# A nanobody against Ragulator complex protein LAMTOR5

Target sequence: MEATLEQHLEDTMKNPSIVGVLCTDSQGLNLGCRGTLSDEHAGVISVLAQQAAKLTSDPTDTPVVCLESDNGNIMIQKHDGITVAVHKMAS

Starting nanobody, numbered sequentially rather than by an antibody scheme: QLQLVESGGGLVQAGGSLRLSCTASGSTSHMGWFRQGPGKEREFVAVINTKTGSTYYVDSVKGRFTISRDNAKNTLYLQMNSLKSEDTAVYYCAALGSDDIVNFYWGKGTRVTVSS

The two are predicted to dock like this:
Amino acid sequence: MEATLEQHLEDTMKNPSIVGVLCTDSQGLNLGCRGTLSDEHAGVISVLAQQAAKLTSDPTDTPVVCLESDNGNIMIQKHDGITVAVHKMAS
Amino acid sequence: QLQLVESGGGLVQAGGSLRLSCTASGSTSHMGWFRQGPGKEREFVAVINTKTGSTYYVDSVKGRFTISRDNAKNTLYLQMNSLKSEDTAVYYCAALGSDDIVNFYWGKGTRVTVSS
């Protein structure tokens, strides 16, 4: 089970614009991470996704939370109790 | 404001080696290297978690490049071995501050030219 998630994390990092990836469960437990995202980010990222989901009632249209800066962005989305965060280098 | 100063770039023949250095002026959570080849977009090369020492490399440099850090000197290194002409680029040191998980701070870059 960790092997399948670990392969997905490795595949995500193959995009040259992606510099970090993190998966958490609904309790903020770090399920796996690579690059610039790590265990200390799991709780905050999980809470952000959970709070954003409260702003919509459509389970098929889960919101994406985007943290934008001049030189990077983090995109966060919760799906089926799993929260995924991807850190991309801007353009 | 986090300041980053690179050094170590130069001209080297294919198959050769270079070591890049980068000194950071403050606390970081991650430090890494990016590069921009002629007419190309800046691309990720390698990163190190400054607390755990965990590293990640893109496939094109695995086994040839080694990222490391001297915590006492707050200095990041990139050892580049078995250099190829496609490694020719401006190499940028980059860092995330300890309280900033989104925005990279960048150095001015150091040029590496690999001749055949």
């Amino acid at each position: 089970m960790e092997a399948t998630l670990e392969q997905h994390l490795e595949d995500t990092m193959k995009n040259p614009s992606i510099v970090g990836v993190l998966c958490t469960d609904s309790q903020g437990l770090n399920l796996g991470c690579r690059g610039t995202l790590s265990d200390e980010h799991a709780g905050v990222i999980s809470v952000l996704a959970q709070q954003a989901a409260k702003l919509t009632s459509d389970p098929t249209d889960t919101p994406v939370v985007c943290l934008e800066s001049d030189n990077g962005n983090i995109m966060i989305q919760k799906h089926d109790g799993i929260t995924v965060a991807v850190h991309k280098m801007a353009s | 404001q986090l300041q980053l100063v690179e050094s170590g770039g130069g001209l080297v023949q294919a198959g050769g080696s270079l070591r890049l250095s980068c000194t950071a002026s403050g606390s970081t959570s991650h430090m890494g290297w990016f590069r921009q080849g002629p007419g190309k977009e800046r691309e990720f090369v390698a990163v190190i978690n400054t607390k755990t020492g965990s590293t990640y490399y893109v496939d094109s440099v695995k086994g040839r490049f080694t990222i490391s850090r001297d915590n006492a000197k707050n200095t990041l290194y990139l050892q580049m071995n078995s250099l190829k002409s496609e490694d020719t680029a401006v190499y940028y040191c980059a860092a995330l501050g300890s309280d900033d998980i989104v925005n990279f701070y960048w150095g001015k870059g150091t040029r590496v030219t690999v001749s055949s």

Every structure and every effect on binding described here comes from computation, with no experimental measurement behind it.

## Candidate 1: F104Y

From what the model says, F104Y likely diminishes binding relative to the starting design. Binder F104 rests its ring against target V19 and H87, while its backbone hydrogen-bonds to target N71. With tyrosine, the model finds no convincing placement for the nanobody. One plausible reason is that the added hydroxyl enters a partly buried site without room or a polar partner. The starting design remains the incumbent.

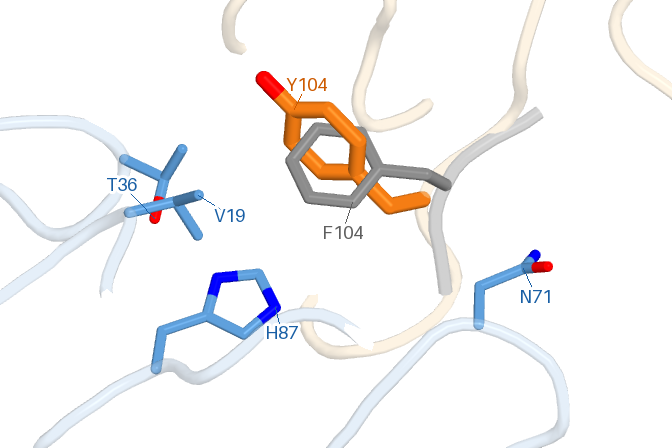
F104Y beside target V19, T36, N71 and H87, with the old side chain in gray, the new one in orange and target residues in blue. Dashes in these pictures mark polar contacts in a single prediction; only those that persist from model to model count as bonds in the text.

## Candidate 2: I101V

My read on I101V is a probable loss in predicted affinity. Binder I101 lies against target H41, in a helix, and I74, in a strand. Valine keeps the branched shape but is one carbon smaller, and the variant's binding geometry is uncertain. It is tempting to blame lost hydrophobic contact, but there are no dependable new contacts to support that explanation. The swap is dropped.

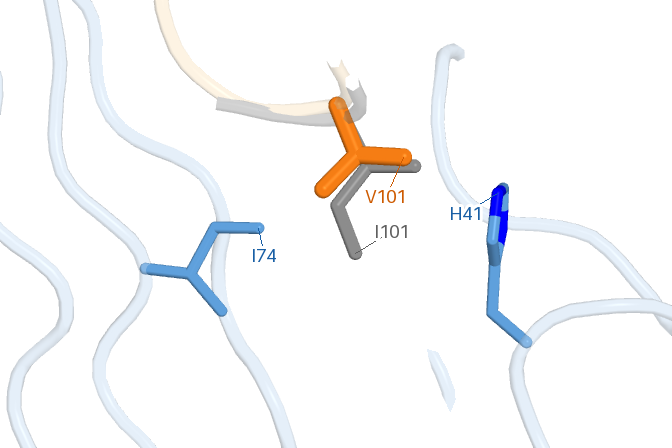
I101V with target H41 and I74.

## Candidate 3: Y56F

Y56F in the binder is expected to lower affinity for the target. Binder Y56 does two jobs: its ring lies against target M13 and R34, and it hydrogen-bonds to target E10. Phenylalanine retains the ring without the hydroxyl, and the complex is no longer modelled with confidence. This suggests that a polar tip is useful beside the acidic side chain on the target's helix. Tyrosine stays.

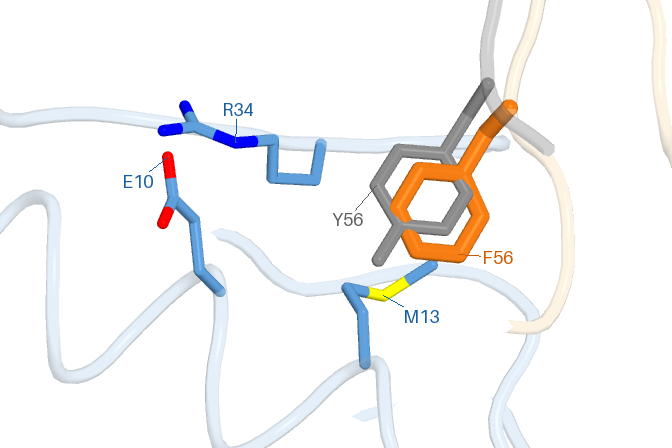
Y56F with target E10, M13 and R34.

## Candidate 4: I101A

The I101A variant is predicted to be a much stronger binder than the incumbent. Where isoleucine sits firmly against target H41 and I74, alanine only grazes those residues and target H87.

The rest of the interface adjusts. Binder E43 gains contact with target P16, binder F44 meets target M13, and binder F104 adds a backbone-to-backbone hydrogen bond with target N71. Binder N103 gives up a hydrogen bond to N71, though it keeps the one to that residue's backbone.

A small side chain may let the binding loop settle more favorably, repaying the local contact it sacrifices. Because valine fares worse than isoleucine, the benefit does not follow size alone; removing the branch next to the backbone, which both share, may be what matters. The I101A design becomes the incumbent.

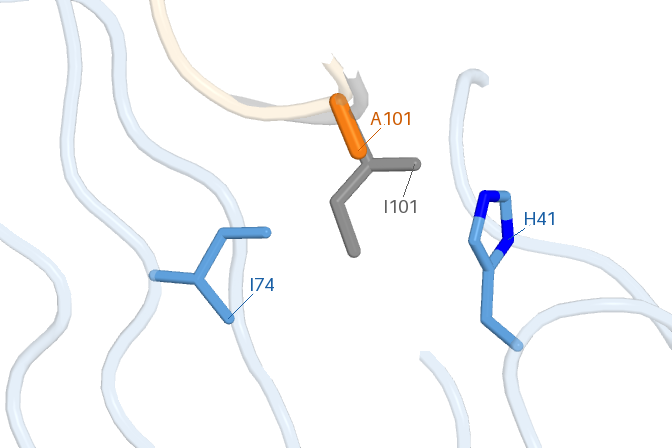
I101A with target H41 and I74.

## Candidate 5: N103R

On the prediction, I'd call N103R a heavy loser for binding the target. Binder N103 nestles against target S69 and hydrogen-bonds both to it and to the backbone of target N71. Arginine exchanges these contacts for a salt bridge with target D70, and binder W106 loses its contact with N71.

A charge pair on an exposed loop competes with water and restrains a flexible side chain. Here it apparently cannot repay the loss of a short amide's close hydrogen bonds. Asparagine is retained.

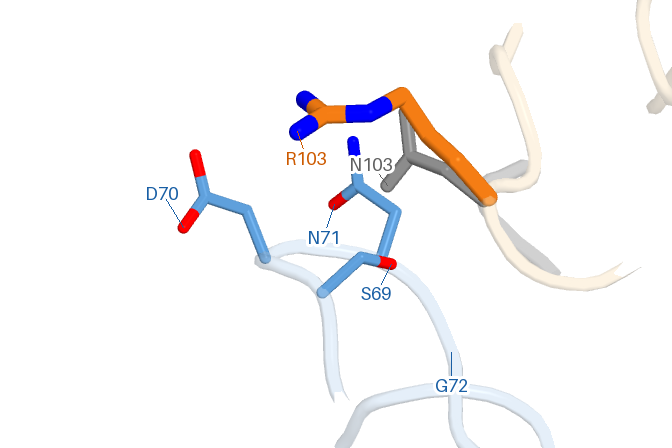
N103R with target S69, D70, N71 and G72.

## Candidate 6: H30R

The affinity forecast for H30R is a steep decline from the incumbent. Binder H30 leans on T36 in a target loop, whereas the arginine variant has no reliable docked arrangement. A long, charged side chain is probably a poor substitute for a compact ring so close to the loop. The incumbent keeps histidine.

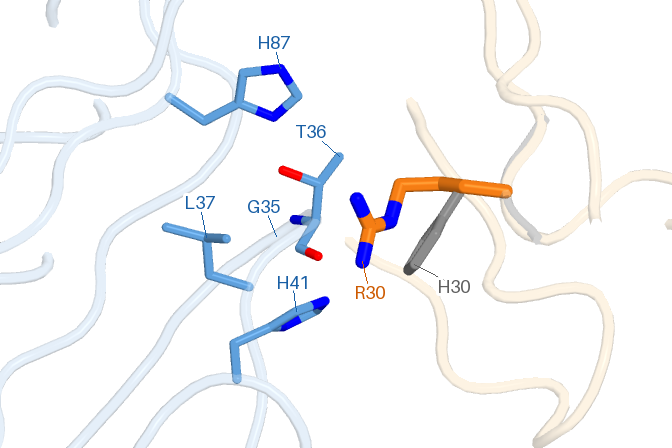
H30R laid onto the incumbent's pose, with target G35, T36, L37, H41 and H87.

## Candidate 7: F104Y with A101 in place

The model indicates that F104Y likely diminishes binding sharply in this background. Binder F104 now touches target M89 as well as V19 and H87, and its backbone is hydrogen-bonded to target N71. Tyrosine again leaves the complex unresolved. The changes that accompany A101 do not seem to make this largely nonpolar site hospitable to a hydroxyl, and the swap is discarded.

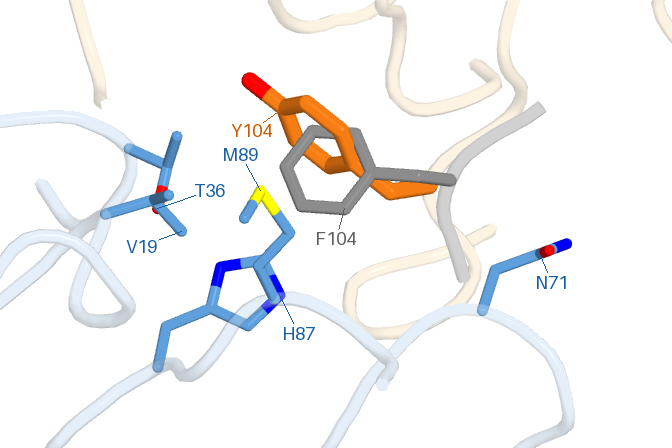
F104Y with target V19, T36, N71, H87 and M89.

## Candidate 8: G97S

I read G97S as a probable gain in computed affinity. Neither glycine nor serine at binder position 97 makes a lasting contact with the target, and the contact between binder E43 and target P16 disappears. The contacts therefore do not explain the gain.

Serine allows fewer backbone conformations than glycine, so it might steady the loop that carries binder V102, N103 and F104, but this is conjecture. G97S joins I101A in the new incumbent.

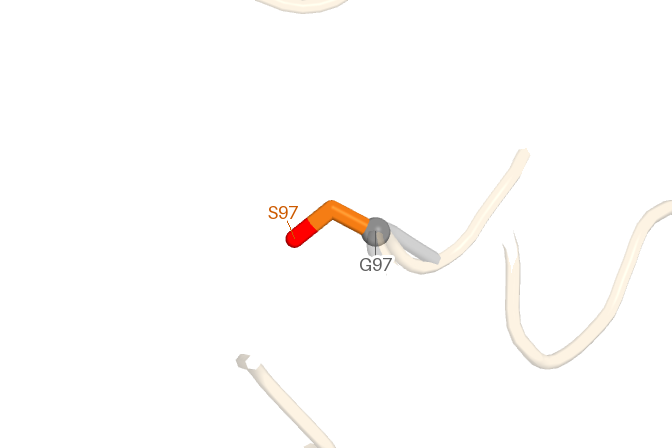
G97S, with no target residue near enough to be drawn.

## Candidate 9: H30T

H30T is expected to lower affinity for the target greatly. In the incumbent, binder H30 rests on target T36 and hydrogen-bonds to its backbone. The threonine variant cannot be placed with any certainty. Threonine can form hydrogen bonds too, but it is shorter and lacks a flat face. Together with the arginine result, this points to a need for histidine's particular reach and shape. H30 stays.

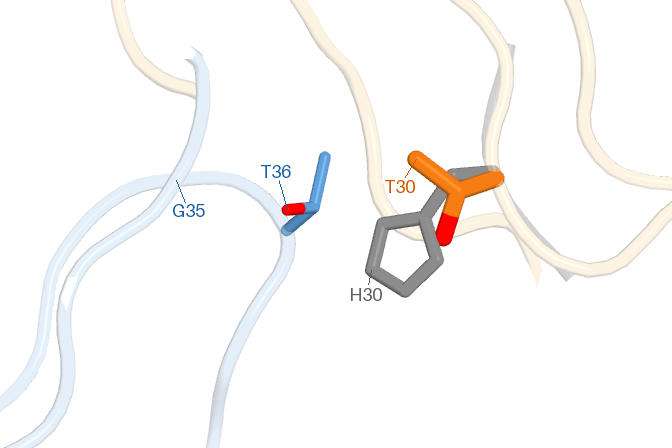
H30T superimposed on the incumbent's pose, with target G35 and T36.

## Candidate 10: N103S

The N103S variant is modelled as a far weaker binder than the incumbent. Binder N103 fits against target S69 and N71, hydrogen-bonding to the former and to the backbone of the latter. Serine yields no trustworthy complex. Although small and polar, its single hydroxyl probably cannot span the partners that the longer amide reaches. The incumbent is unchanged.

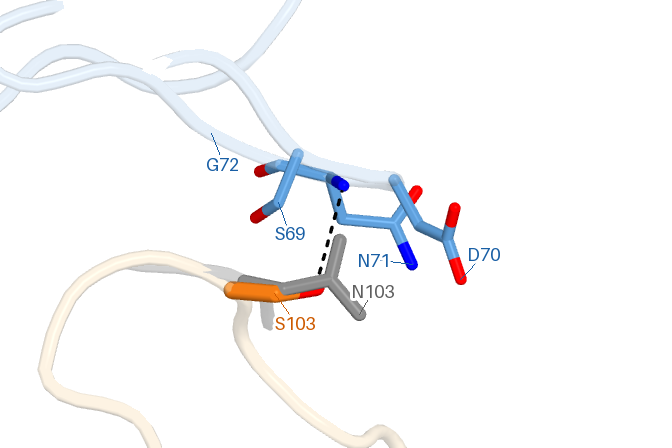
N103S with target S69, D70, N71 and G72.

## Candidate 11: V102L

I'd call V102L a loser by a wide margin in predicted binding. Binder V102 sits among target L67, N73 and I74, and its backbone hydrogen-bonds to target H87. With leucine, no clear binding mode emerges. Both side chains are hydrophobic, so shape is the likely difficulty: leucine extends farther and branches later, which could push the backbone away from its partner. Valine is kept.

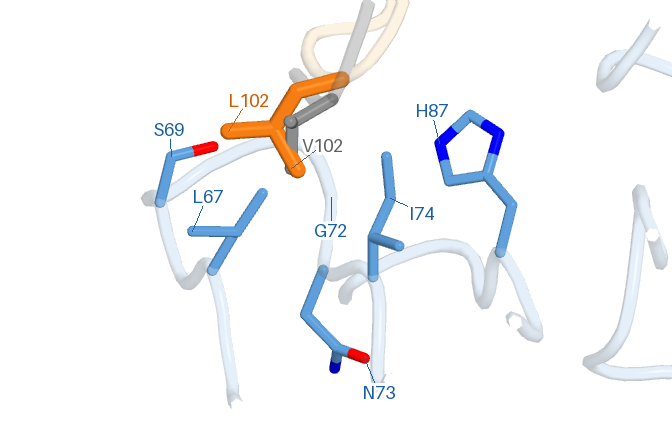
V102L with target L67, S69, G72, N73, I74 and H87.

## Candidate 12: Y56D

For Y56D, computed affinity shows a large decline from the incumbent. Binder Y56 now lies across target M13, R34 and G35, without the hydrogen bond to E10 seen in the starting design. Aspartate might seem a natural partner for R34, but the variant has no well-defined position on the target. It removes the broad ring and may bring negative charge too near E10. The swap is rejected.

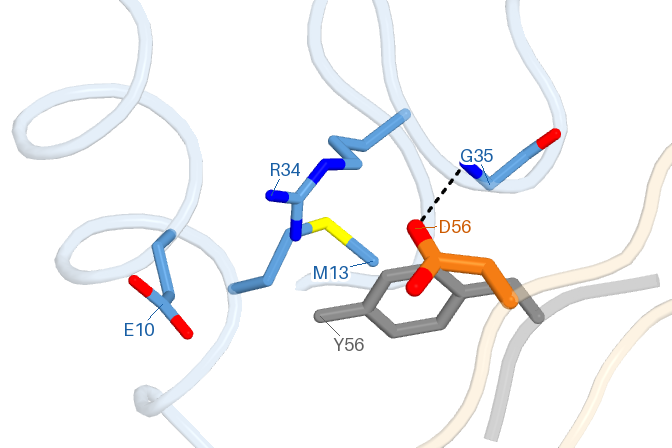
Y56D with target E10, M13, R34 and G35.

## Candidate 13: F104Y with S97 and A101 in place

According to the model, F104Y likely causes a large drop in binding here too. Binder F104 retains its contacts with target V19, H87 and M89 and its backbone hydrogen bonding to N71, while tyrosine once more gives no credible arrangement. A loss in three backgrounds suggests that the preference belongs to the site itself. Phenylalanine remains.

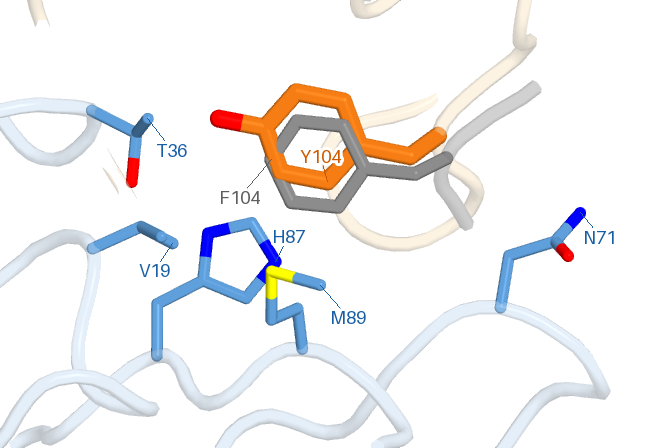
F104Y amid target V19, T36, N71, H87 and M89.

## Candidate 14: A101I

My reading of A101I is a probable loss in modelled affinity. Restoring isoleucine turns alanine's light brush with target H41, I74 and H87 into firm contact with H41 and I74, yet the design as a whole fares worse. Alanine's advantage thus persists alongside binder S97, and A101 is kept. Fuller contact at one residue can apparently cost more elsewhere than it earns locally.

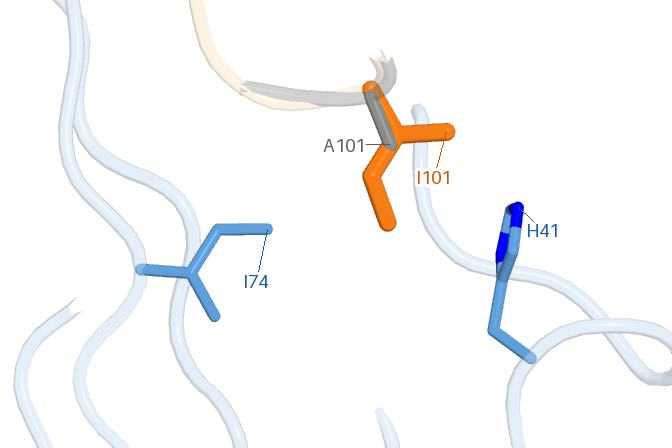
A101I with target H41 and I74.

## Candidate 15: Y56I

Y56I in the binder is expected to reduce affinity substantially. Tyrosine covers target M13, R34 and G35, whereas isoleucine leaves the docking in doubt. Hydrophobic character alone seems insufficient: a branched aliphatic group offers neither the flat face nor the polar tip of tyrosine. The incumbent stands.

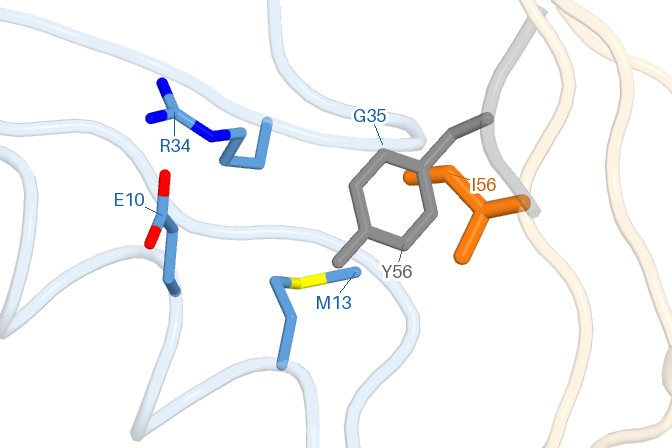
Y56I with target E10, M13, R34 and G35.

## Candidate 16: H30R with S97 and A101 in place

The H30R variant is again predicted to bind far more weakly than the incumbent. Binder H30 supplies both contact with target T36 and a hydrogen bond to its backbone, and the model finds no secure alternative with arginine. Whatever binder S97 contributes, it does not appear to help this position accommodate a longer, charged residue. Histidine is retained.

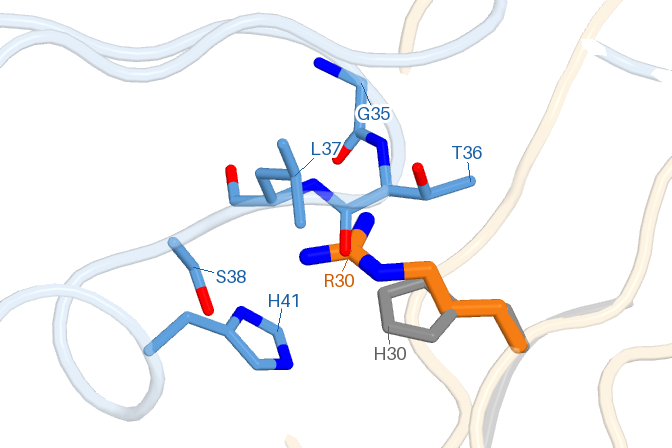
H30R overlaid on the incumbent's pose, with target G35, T36, L37, S38 and H41.

## Candidate 17: Y56K

Going by the computation, I'd call Y56K a severe loser for binding. It removes the ring that lies on target M13, R34 and G35, and no dependable complex results. Lysine could in principle pair with target E10, but it would also approach the positive R34. With both charges disfavored, this mixed patch seems best served by neutral tyrosine, which stays.

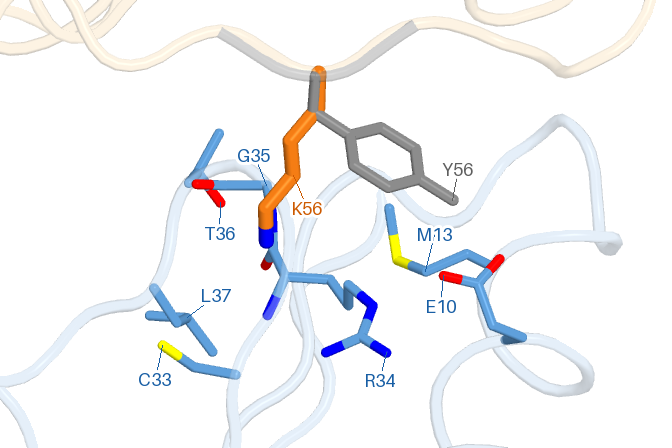
Y56K laid onto the incumbent's pose, with target residues including E10, M13, R34 and G35.

## Candidate 18: N103F

The affinity prediction for N103F is a large decline from the incumbent. Phenylalanine's side chain cannot make the hydrogen bonds that binder N103 forms with target S69 and the N71 backbone, and the variant's placement is unreliable. A bulky nonpolar ring is probably ill suited to this polar turn. The swap is not carried forward.

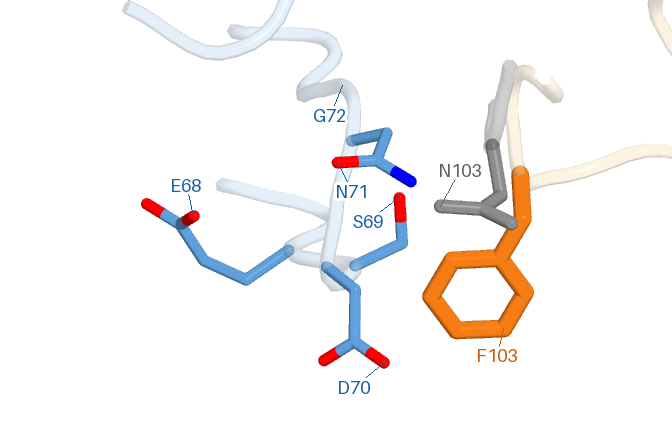
N103F superimposed on the incumbent's pose, with target E68, S69, D70, N71 and G72.

## The resulting design and what LAMTOR5 favors

The best design carries G97S and I101A. It is predicted to bind far better than the starting nanobody, with moderate confidence in the modelled interface.

Final sequence: QLQLVESGGGLVQAGGSLRLSCTASGSTSHMGWFRQGPGKEREFVAVINTKTGSTYYVDSVKGRFTISRDNAKNTLYLQMNSLKSEDTAVYYCAALSSDDAVNFYWGKGTRVTVSS

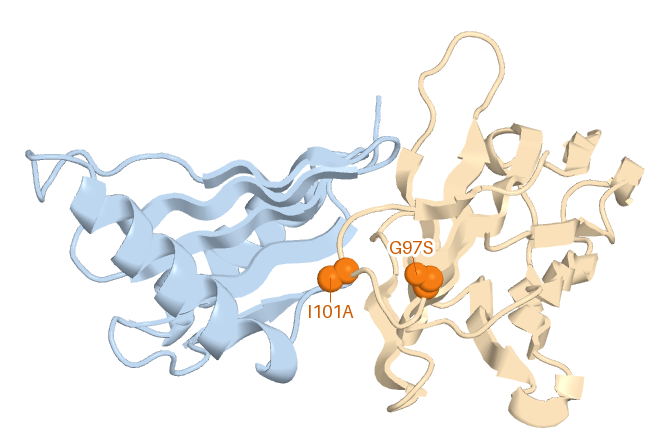
The whole final complex, with the target in pale blue, the binder in pale orange and the changed side chains, S97 and A101, as orange spheres.

The predictions favor a closely fitted segment at binder positions 102 to 104. It calls for a compact valine against target L67, N73 and I74, an asparagine that hydrogen-bonds to target S69 and the N71 backbone, and a phenylalanine on target V19, H87 and M89. Backbone hydrogen bonds to target H87 and N71 accompany this fit. Nearby, alanine is preferred at binder position 101 and serine at 97, although they make little or no target contact.

Outside that loop, the model favors binder H30 against target T36 and binder Y56 across target M13, R34 and G35. Binder F34, R42, F44, V47, L96 and W106 add further contacts, and binder D59 sits near the like-charged target E10, but no candidate tests these positions.

The predictions argue against a hydroxyl on the ring at binder position 104, extra length at 102, and valine or isoleucine at 101. They also discourage trading the fitted side chains at 30, 56 and 103 for charged, smaller or more hydrophobic ones, even where a salt bridge is on offer.